# Reading a Binder Interface One Mutation at a Time: DUF596 Domain-Containing Protein

The target is a DUF596 domain-containing protein from Gammaproteobacteria; the sequence shown may be one domain of it.

Target sequence: MLLCCRDSEEFKEIVEWSQGLAVDALWLSVCKTFSCEGYNDRKRIFLQVLAELILEGRVFLANGDRLKGDVVEQIAAFDSAWPAEQDTDEALFWITKDGVSWVPGGLVWVYKDGTEVWT

Starting binder: SNELIDEVIEFVEEVREEINEALKKKDEKKLRELKEKSRKRVKELLKKAGDPREKRILARIRLAILKVDDIYPHHRLIFSLLSVAKFLKRNQ

Predicted complex (target, then binder):
Amino acid sequence: MLLCCRDSEEFKEIVEWSQGLAVDALWLSVCKTFSCEGYNDRKRIFLQVLAELILEGRVFLANGDRLKGDVVEQIAAFDSAWPAEQDTDEALFWITKDGVSWVPGGLVWVYKDGTEVWT
Amino acid sequence: SNELIDEVIEFVEEVREEINEALKKKDEKKLRELKEKSRKRVKELLKKAGDPREKRILARIRLAILKVDDIYPHHRLIFSLLSVAKFLKRNQ
């Protein structure tokens, strides 16, 4: 099982490429960094990176309001809502090919000075 | 191309503030104007795109803007475009 921990070079690269941007860029960054991995492994890694960002307090998820529940519940919601690979769009991560919005919440980036960047 | 990516970022940064202000004021007339402005600009940028990936992304966003009846969801499409453009720039 592939693991992308917060101290890894892969994690740092993913954050460098996606910081301050919408969930689309986070997905694209995972796909770029782990381009040799299959779709299901990249999905697992994406959820690990997202969990780490939430645990570190660098990101929270919101859909108008901050999502309720702990990191485990929020990741489970993401996993449960995630559409089949054939229905996903290459670049517009949060919306299916049919135009269905599936993402439980968008990224809010939180910086050390308390600044929030809502995506 | 770098020039196209910069034009996309410049446009989205410009319209982003106007969208946020119109949302705050619930100014539906302004949101409709910004939606039309965004649709036209994406169409122009699509004509300039030389890279197949850029063309596909811009065409997908243009189609999504055309399919949306409600003026509120188009801002998410524009923010996705910004995010994809900035990702592409950072990966050059």

All structures and outcomes here are computed, not measured: each change in binding reflects how a structure prediction model rates that variant's interface, and real binding is unknown.

## 1. Arg76Glu

The starting binder is the first reference, meaning the best design so far. Its Arg76, on helix 4, packs against the target's Trp94. What happens when this long, positive side chain becomes a negative one?

Result: The mutation is computed to be strongly unfavorable, and the reference stays. The model settles on no reliable placement for Glu76, so no new contacts can be read. A likely reason is the reversed charge beside the target's Trp94.

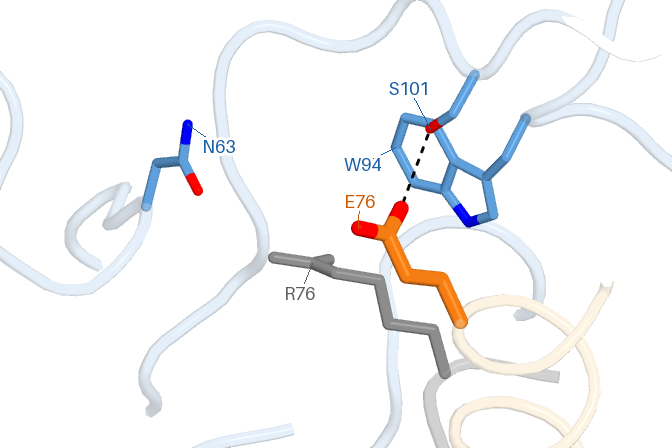
Close-up of Arg76Glu, with the old side chain in gray, the new one in orange and target residues Asn63, Trp94 and Ser101 in blue. These views use one predicted model apiece and draw its polar contacts as dashes; a bond that most other predictions lack is treated as absent in the text.

## 2. Arg76Ile

The same binder arginine, still packed on target Trp94, is now replaced by isoleucine. Can a nonpolar side chain without charge do the job against an aromatic neighbor?

Result: This variant is expected to hurt badly, so the reference is unchanged. Again the predicted position is too uncertain to list contacts. Isoleucine is nonpolar but shorter and uncharged, which suggests that greasiness alone does not replace arginine here.

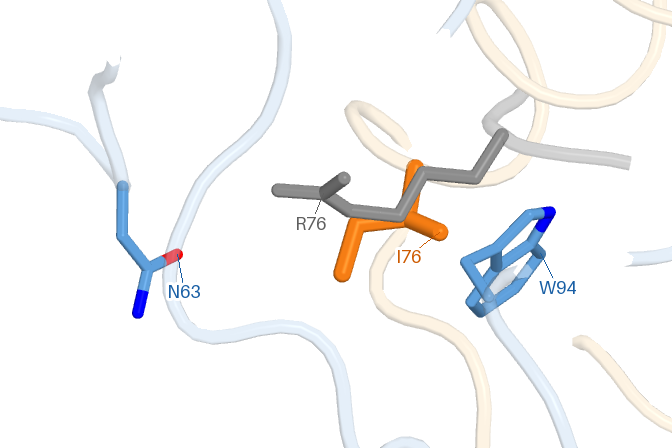
Close-up of Arg76Ile, laid onto the earlier design's pose, with target residues Asn63 and Trp94.

## 3. Arg60Thr

Arg60, on binder helix 3, packs on the target's Asp89 and Leu92, forms a salt bridge with Asp89 and hydrogen-bonds to the backbone of Thr96. What does the interface lose if a short, uncharged threonine takes over?

Result: Little changes by prediction; the mutation is computed to be neutral, and the reference stays. Thr60 keeps only the packing on target Leu92, while binder Ser80 now packs on target Trp94. The loss of charge seems to be tolerated, perhaps because neighboring contacts make up for it.

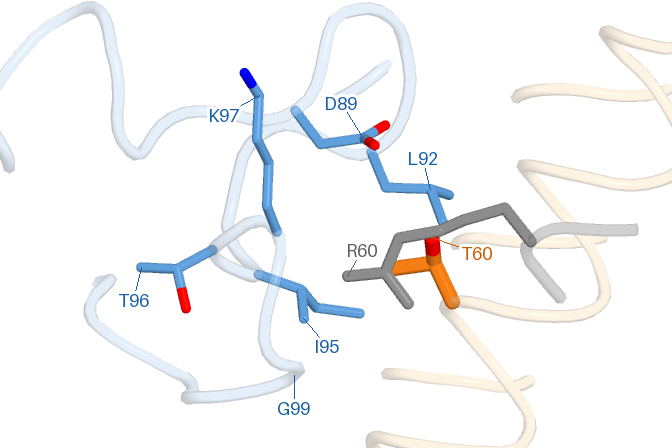
Close-up of Arg60Thr, with target residues Asp89, Leu92, Ile95, Thr96, Lys97 and Gly99.

## 4. Ile57Gln

Ile57, also on helix 3, packs on the target's small Ala91. Does this spot need a nonpolar side chain, or will polar glutamine do?

Result: The variant is expected to perform about as well as the reference, which is kept. Gln57 makes only slight contact with target Ala91, and Arg60 loses its contacts with Leu92 and the Thr96 backbone. Elsewhere, binder Asn20 hydrogen-bonds to the backbone of target Trp118, His75 packs on Thr119, and Ser83 trades its bond to the Ala22 backbone for one to Asp24. These gains may offset the poorer match of polar glutamine to alanine.

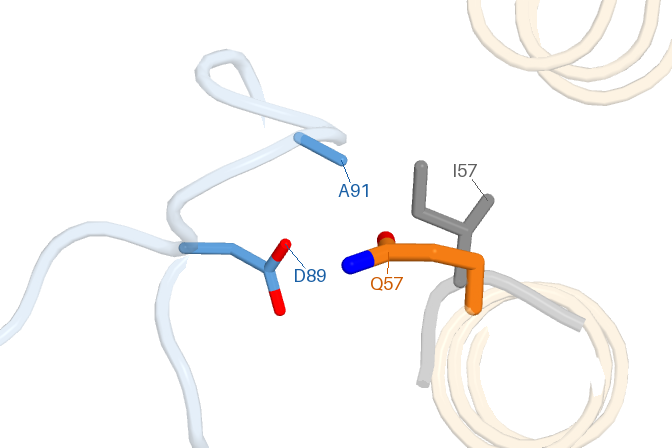
Close-up of Ile57Gln, with target residues Asp89 and Ala91.

## 5. Ser38Leu

Ser38 lies on binder helix 2 and has no steady contact with the target. Does a larger, nonpolar leucine there matter?

Result: It makes no clear difference in the prediction, and the reference carries on. Leu38 does not reach the target either. Arg60 loses its contacts with target Leu92 and the Thr96 backbone, without an evident penalty. A position this far from the contacts has little direct influence to exert.

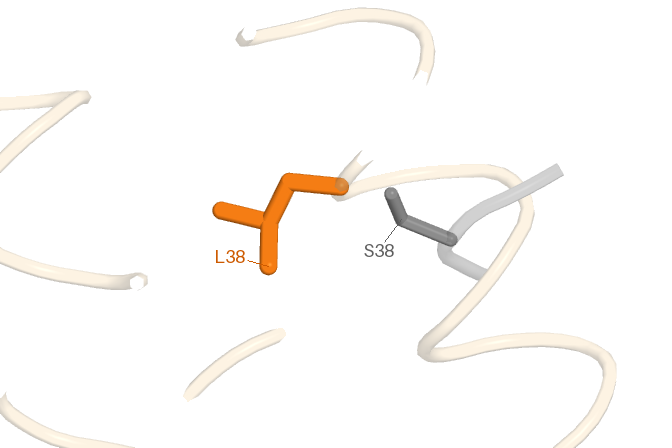
Close-up of Ser38Leu, where no target residue is close enough to be drawn.

## 6. Ser83Asp

Ser83, on helix 4, packs on the target's Ala22 and hydrogen-bonds to that residue's backbone. Could aspartate, which is polar but larger and negative, fill the same role?

Result: A large loss is predicted; the mutation is computed to be unfavorable, and the reference remains. Asp83 has no dependable modelled position. Its added size and negative charge probably suit this small site, beside a small nonpolar alanine, less well than serine does.

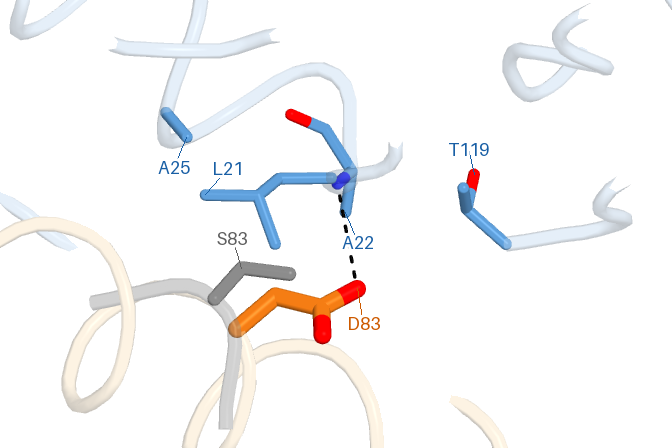
Close-up of Ser83Asp, with target residues Leu21, Ala22, Ala25 and Thr119.

## 7. Pro73Ile

Pro73 sits on helix 4, just before the Arg76 and Leu77 region, and has no steady target contact. What might a bulkier nonpolar isoleucine do there?

Result: The variant is computed to be highly favorable and becomes the new reference. Ile73 grazes target Trp94, and binder Leu77 now packs on target Leu92 as well as Trp94. Arg60 loses its contacts with Leu92 and the Thr96 backbone. The larger nonpolar side chain may help by sitting closer to the target's Trp94, though so light a contact hardly accounts for the whole gain.

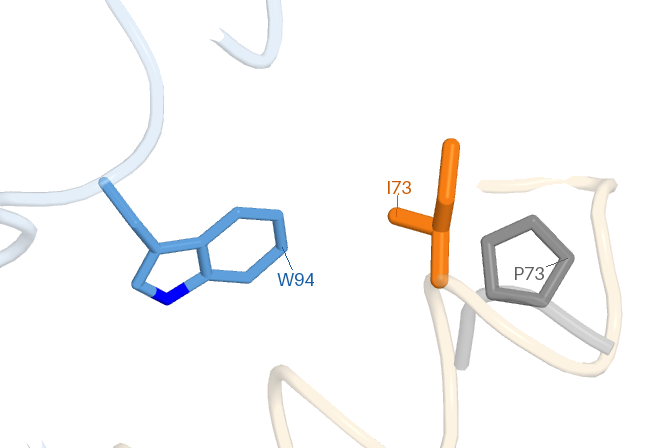
Close-up of Pro73Ile, with target residue Trp94.

## 8. Leu77Met

In the reference, which now carries Ile73, binder Leu77 on helix 4 packs on the target's Leu92 and Trp94. Methionine is also nonpolar, but more flexible. Is it an equal substitute?

Result: It is expected to hurt severely, so the reference holds. Met77 still packs on target Trp94 but exchanges Leu92 for Ile95. Since both side chains are nonpolar and the number of neighbors is similar, the contacts do not explain so large a drop.

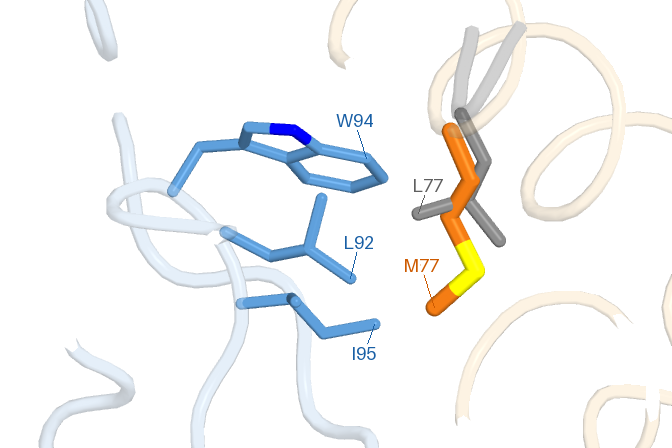
Close-up of Leu77Met, with target residues Leu92, Trp94 and Ile95.

## 9. Arg56Glu

Arg56, on helix 3, forms a salt bridge with the target's Glu90. What if its charge is reversed, setting negative against negative?

Result: The prediction barely moves, and the reference stays as it is. Glu56 has no steady target contact, as expected when like charges do not attract. Leu77 also loses its packing on target Leu92 and Trp94. Why these losses carry no clear cost is not evident from the contacts.

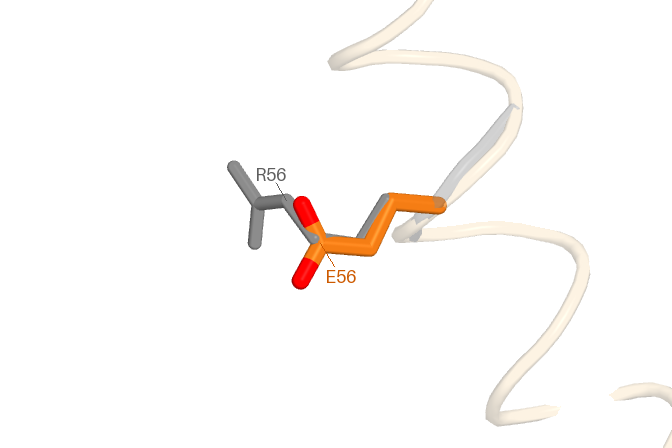
Close-up of Arg56Glu, with the old binder laid onto the new pose and no target residue close enough to be drawn.

## 10. Arg76Trp

Back at binder Arg76, still packed on target Trp94, the replacement is now a large aromatic. Can tryptophan find a good partner here?

Result: The mutation is computed to be very unfavorable, and the reference is kept. Trp76 does find partners, packing on target Trp118 and Thr119, but the contact with Trp94 is gone, and Leu77 no longer packs on Leu92. Bulk and aromaticity do not seem to make up for the missing positive charge.

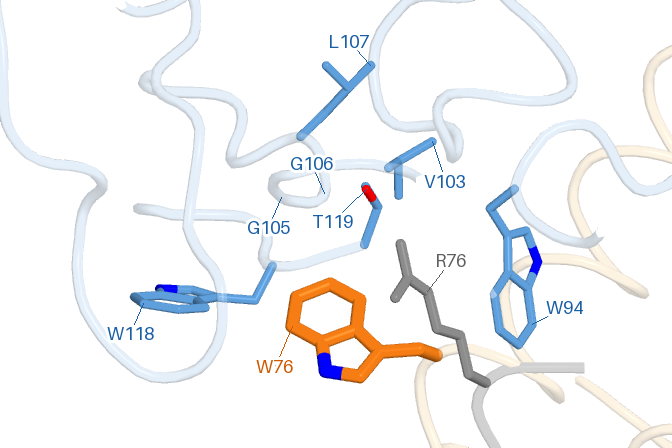
Close-up of Arg76Trp, with target residues Trp94, Val103, Gly105, Gly106, Leu107, Trp118 and Thr119.

## 11. Phe79Ser

Phe79, on helix 4, makes only light contact with the target's Thr119. How much depends on this large aromatic, if a small polar serine replaces it?

Result: A great deal, according to the model: the variant is expected to hurt strongly, and the reference stands. Ser79 lightly touches target Ala22 and Thr119. Those contacts are too slight to explain the result, although the lost nonpolar bulk is a plausible cause.

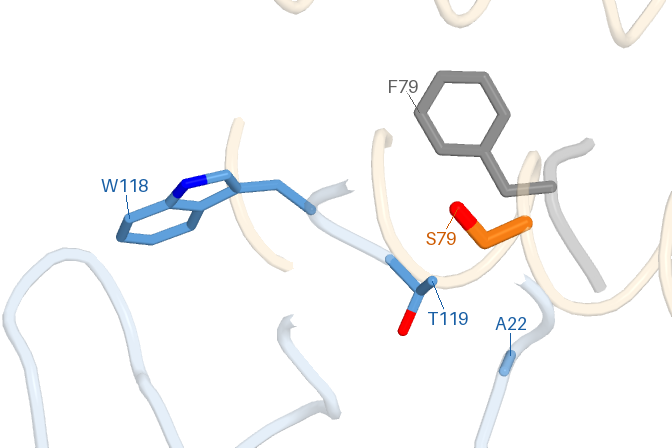
Close-up of Phe79Ser, with target residues Ala22, Trp118 and Thr119.

## 12. Arg76Val

Valine is tried in place of binder Arg76, the residue packed on target Trp94. Is a compact nonpolar side chain suitable?

Result: It is computed to be markedly unfavorable, leaving the reference in place. No trustworthy position emerges for Val76. Like the other replacements here, valine lacks arginine's positive charge, and it is also much shorter.

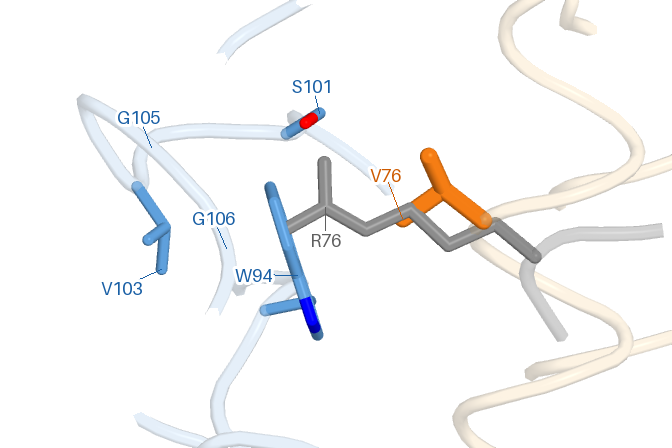
Close-up of Arg76Val, with target residues Trp94, Ser101, Val103, Gly105 and Gly106.

## 13. Ile73Ala

Ile73, carried in the reference, lightly touches the target's Trp94. Does the position need isoleucine's size, or is any small nonpolar side chain enough?

Result: The smaller side chain is expected to hurt, and the reference keeps Ile73. Ala73 only grazes target Asn63 and Ser101, and Leu77 loses its packing on Leu92. New contacts form with target Trp118: Asn20 packs on it and hydrogen-bonds to its backbone, and Leu23 packs on it too. They do not rescue the prediction, which suggests that nonpolar size matters at position 73.

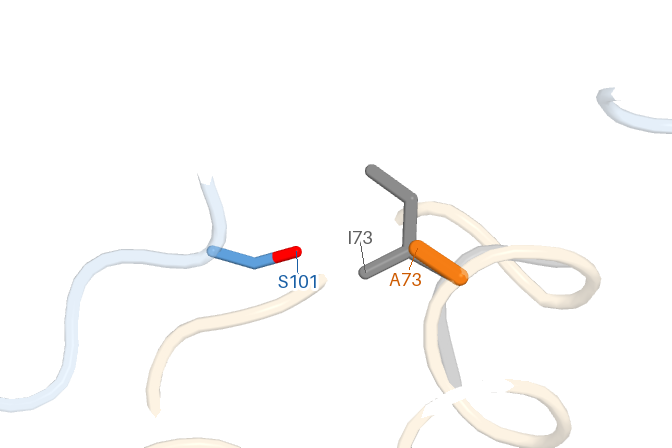
Close-up of Ile73Ala, with the old binder laid onto the new pose and target residue Ser101.

## 14. Leu88Val

Leu88, on helix 4, has no steady contact with the target. Does trimming it to valine, still nonpolar but slightly smaller, have any effect?

Result: The mutation is computed to be favorable, a plain gain, and the variant becomes the new reference with Ile73 and Val88 together. Val88 does not touch the target steadily either. Instead, binder Ile57 packs on target Leu28, Arg60 on Lys97 and Val84 on Ala91. The benefit may be indirect, through these neighbors, but the contacts do not show how.

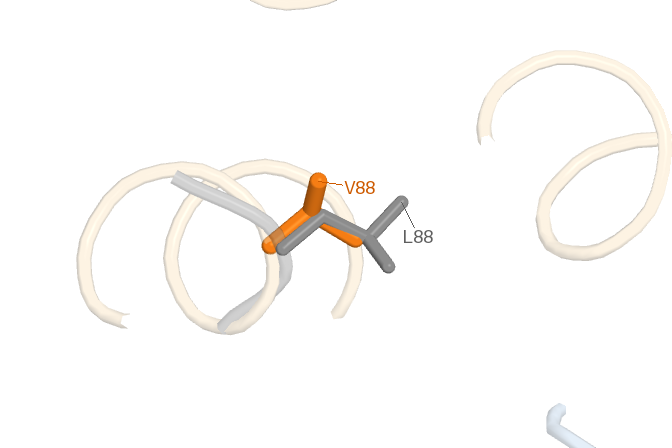
Close-up of Leu88Val, where no target residue is close enough to be drawn.

## 15. Lys55Gln

Lys55, on helix 3, makes no steady target contact. Does it matter if its positive charge is replaced by neutral glutamine?

Result: The variant is expected to hurt, and the reference is retained. Gln55 has no steady contact of its own. Arg60 gains a salt bridge with target Asp89 and Phe79 packs on Thr119, but Ile57 loses Leu28 and Arg60 loses Lys97. Those losses may contribute, as may the lost charge; neither is isolated here.

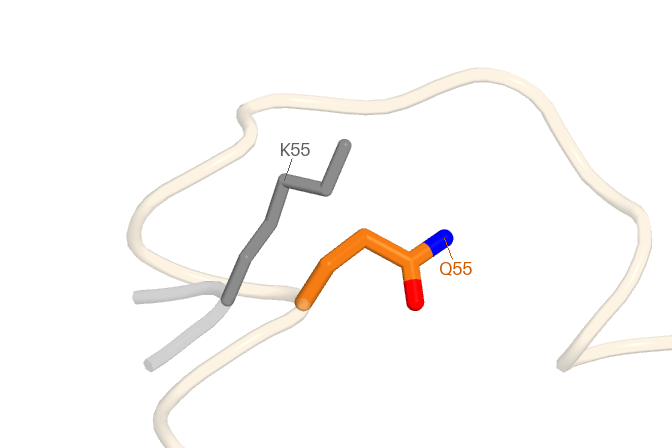
Close-up of Lys55Gln, where no target residue is close enough to be drawn.

## 16. Arg32Glu

Arg32, on helix 2, also lacks a steady target contact. What follows from turning its positive charge negative?

Result: A severe loss is predicted, and the reference remains. Glu32 stays clear of the target, while Arg60 gains a salt bridge with target Asp89 and loses its packing on Lys97. The charge reversal may act indirectly, but the contacts do not account for the size of the effect.

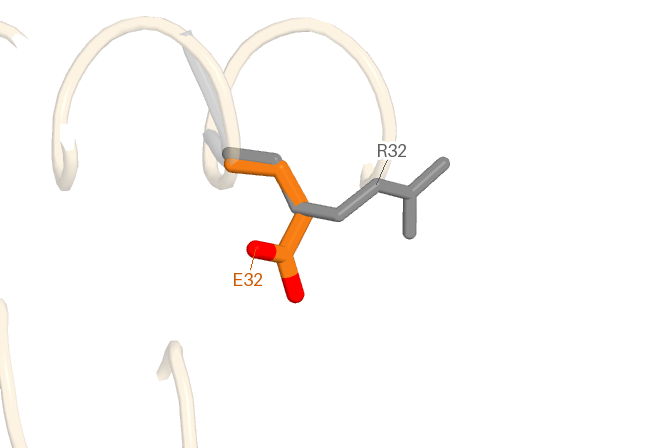
Close-up of Arg32Glu, with the old binder laid onto the new pose and no target residue close enough to be drawn.

## The overall best

The best design is the starting binder with Pro73Ile/Leu88Val, and it is computed to be far more favorable than the start.

Final binder: SNELIDEVIEFVEEVREEINEALKKKDEKKLRELKEKSRKRVKELLKKAGDPREKRILARIRLAILKVDDIYIHHRLIFSLLSVAKFVKRNQ

In its model, binder Phe87 packs among target Trp17, Leu28, Ser29 and Lys32. Nearby, Arg90 packs on Trp17 and Leu21 and hydrogen-bonds to the backbone of Trp17 and Gln19. Ser80 hydrogen-bonds to Asp24 and Trp94, while Leu77 packs on Leu92 and Trp94.

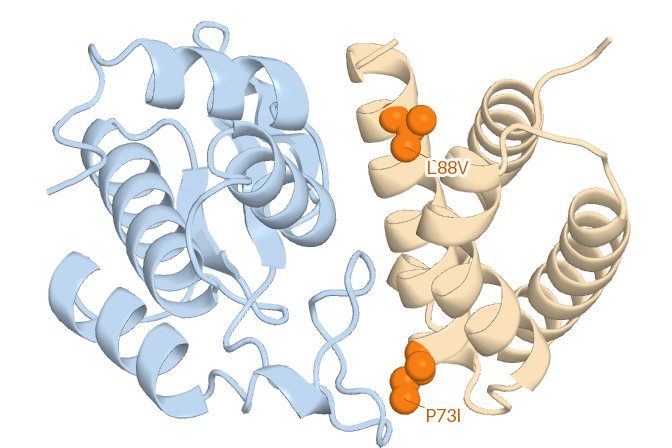
The whole final complex, with the target in pale blue, the binder in pale orange and the side chains that differ from the start as orange spheres.

## What this target wants from a binder

The predictions favor a helix 4 that carries most of the interface. At position 76, facing target Trp94, they favor arginine: negative, aromatic and short nonpolar replacements are all expected to hurt badly. Position 77 favors leucine over methionine near target Leu92 and Trp94, for reasons the contacts leave open. Position 73 favors a sizeable nonpolar side chain, with isoleucine ahead of both proline and alanine.

Position 83 favors small, uncharged serine beside target Ala22, and aspartate is best avoided. A large aromatic is favored at 79, although its direct contact is slight. Phe87 and Arg90 look well placed around target Trp17, but no variant tests them.

Helix 3 appears more forgiving. Replacing Arg56, Ile57 or Arg60 makes little predicted difference, even when a salt bridge disappears, though each was tried with only one substitute, and before Val88 was in place.

Finally, residues without target contact still deserve care. Valine at 88 is predicted to help, while losing the positive charge at 55 or reversing it at 32 is predicted to hurt. Ser38Leu, by contrast, changes little, so distance from the target alone does not tell which positions are safe to alter.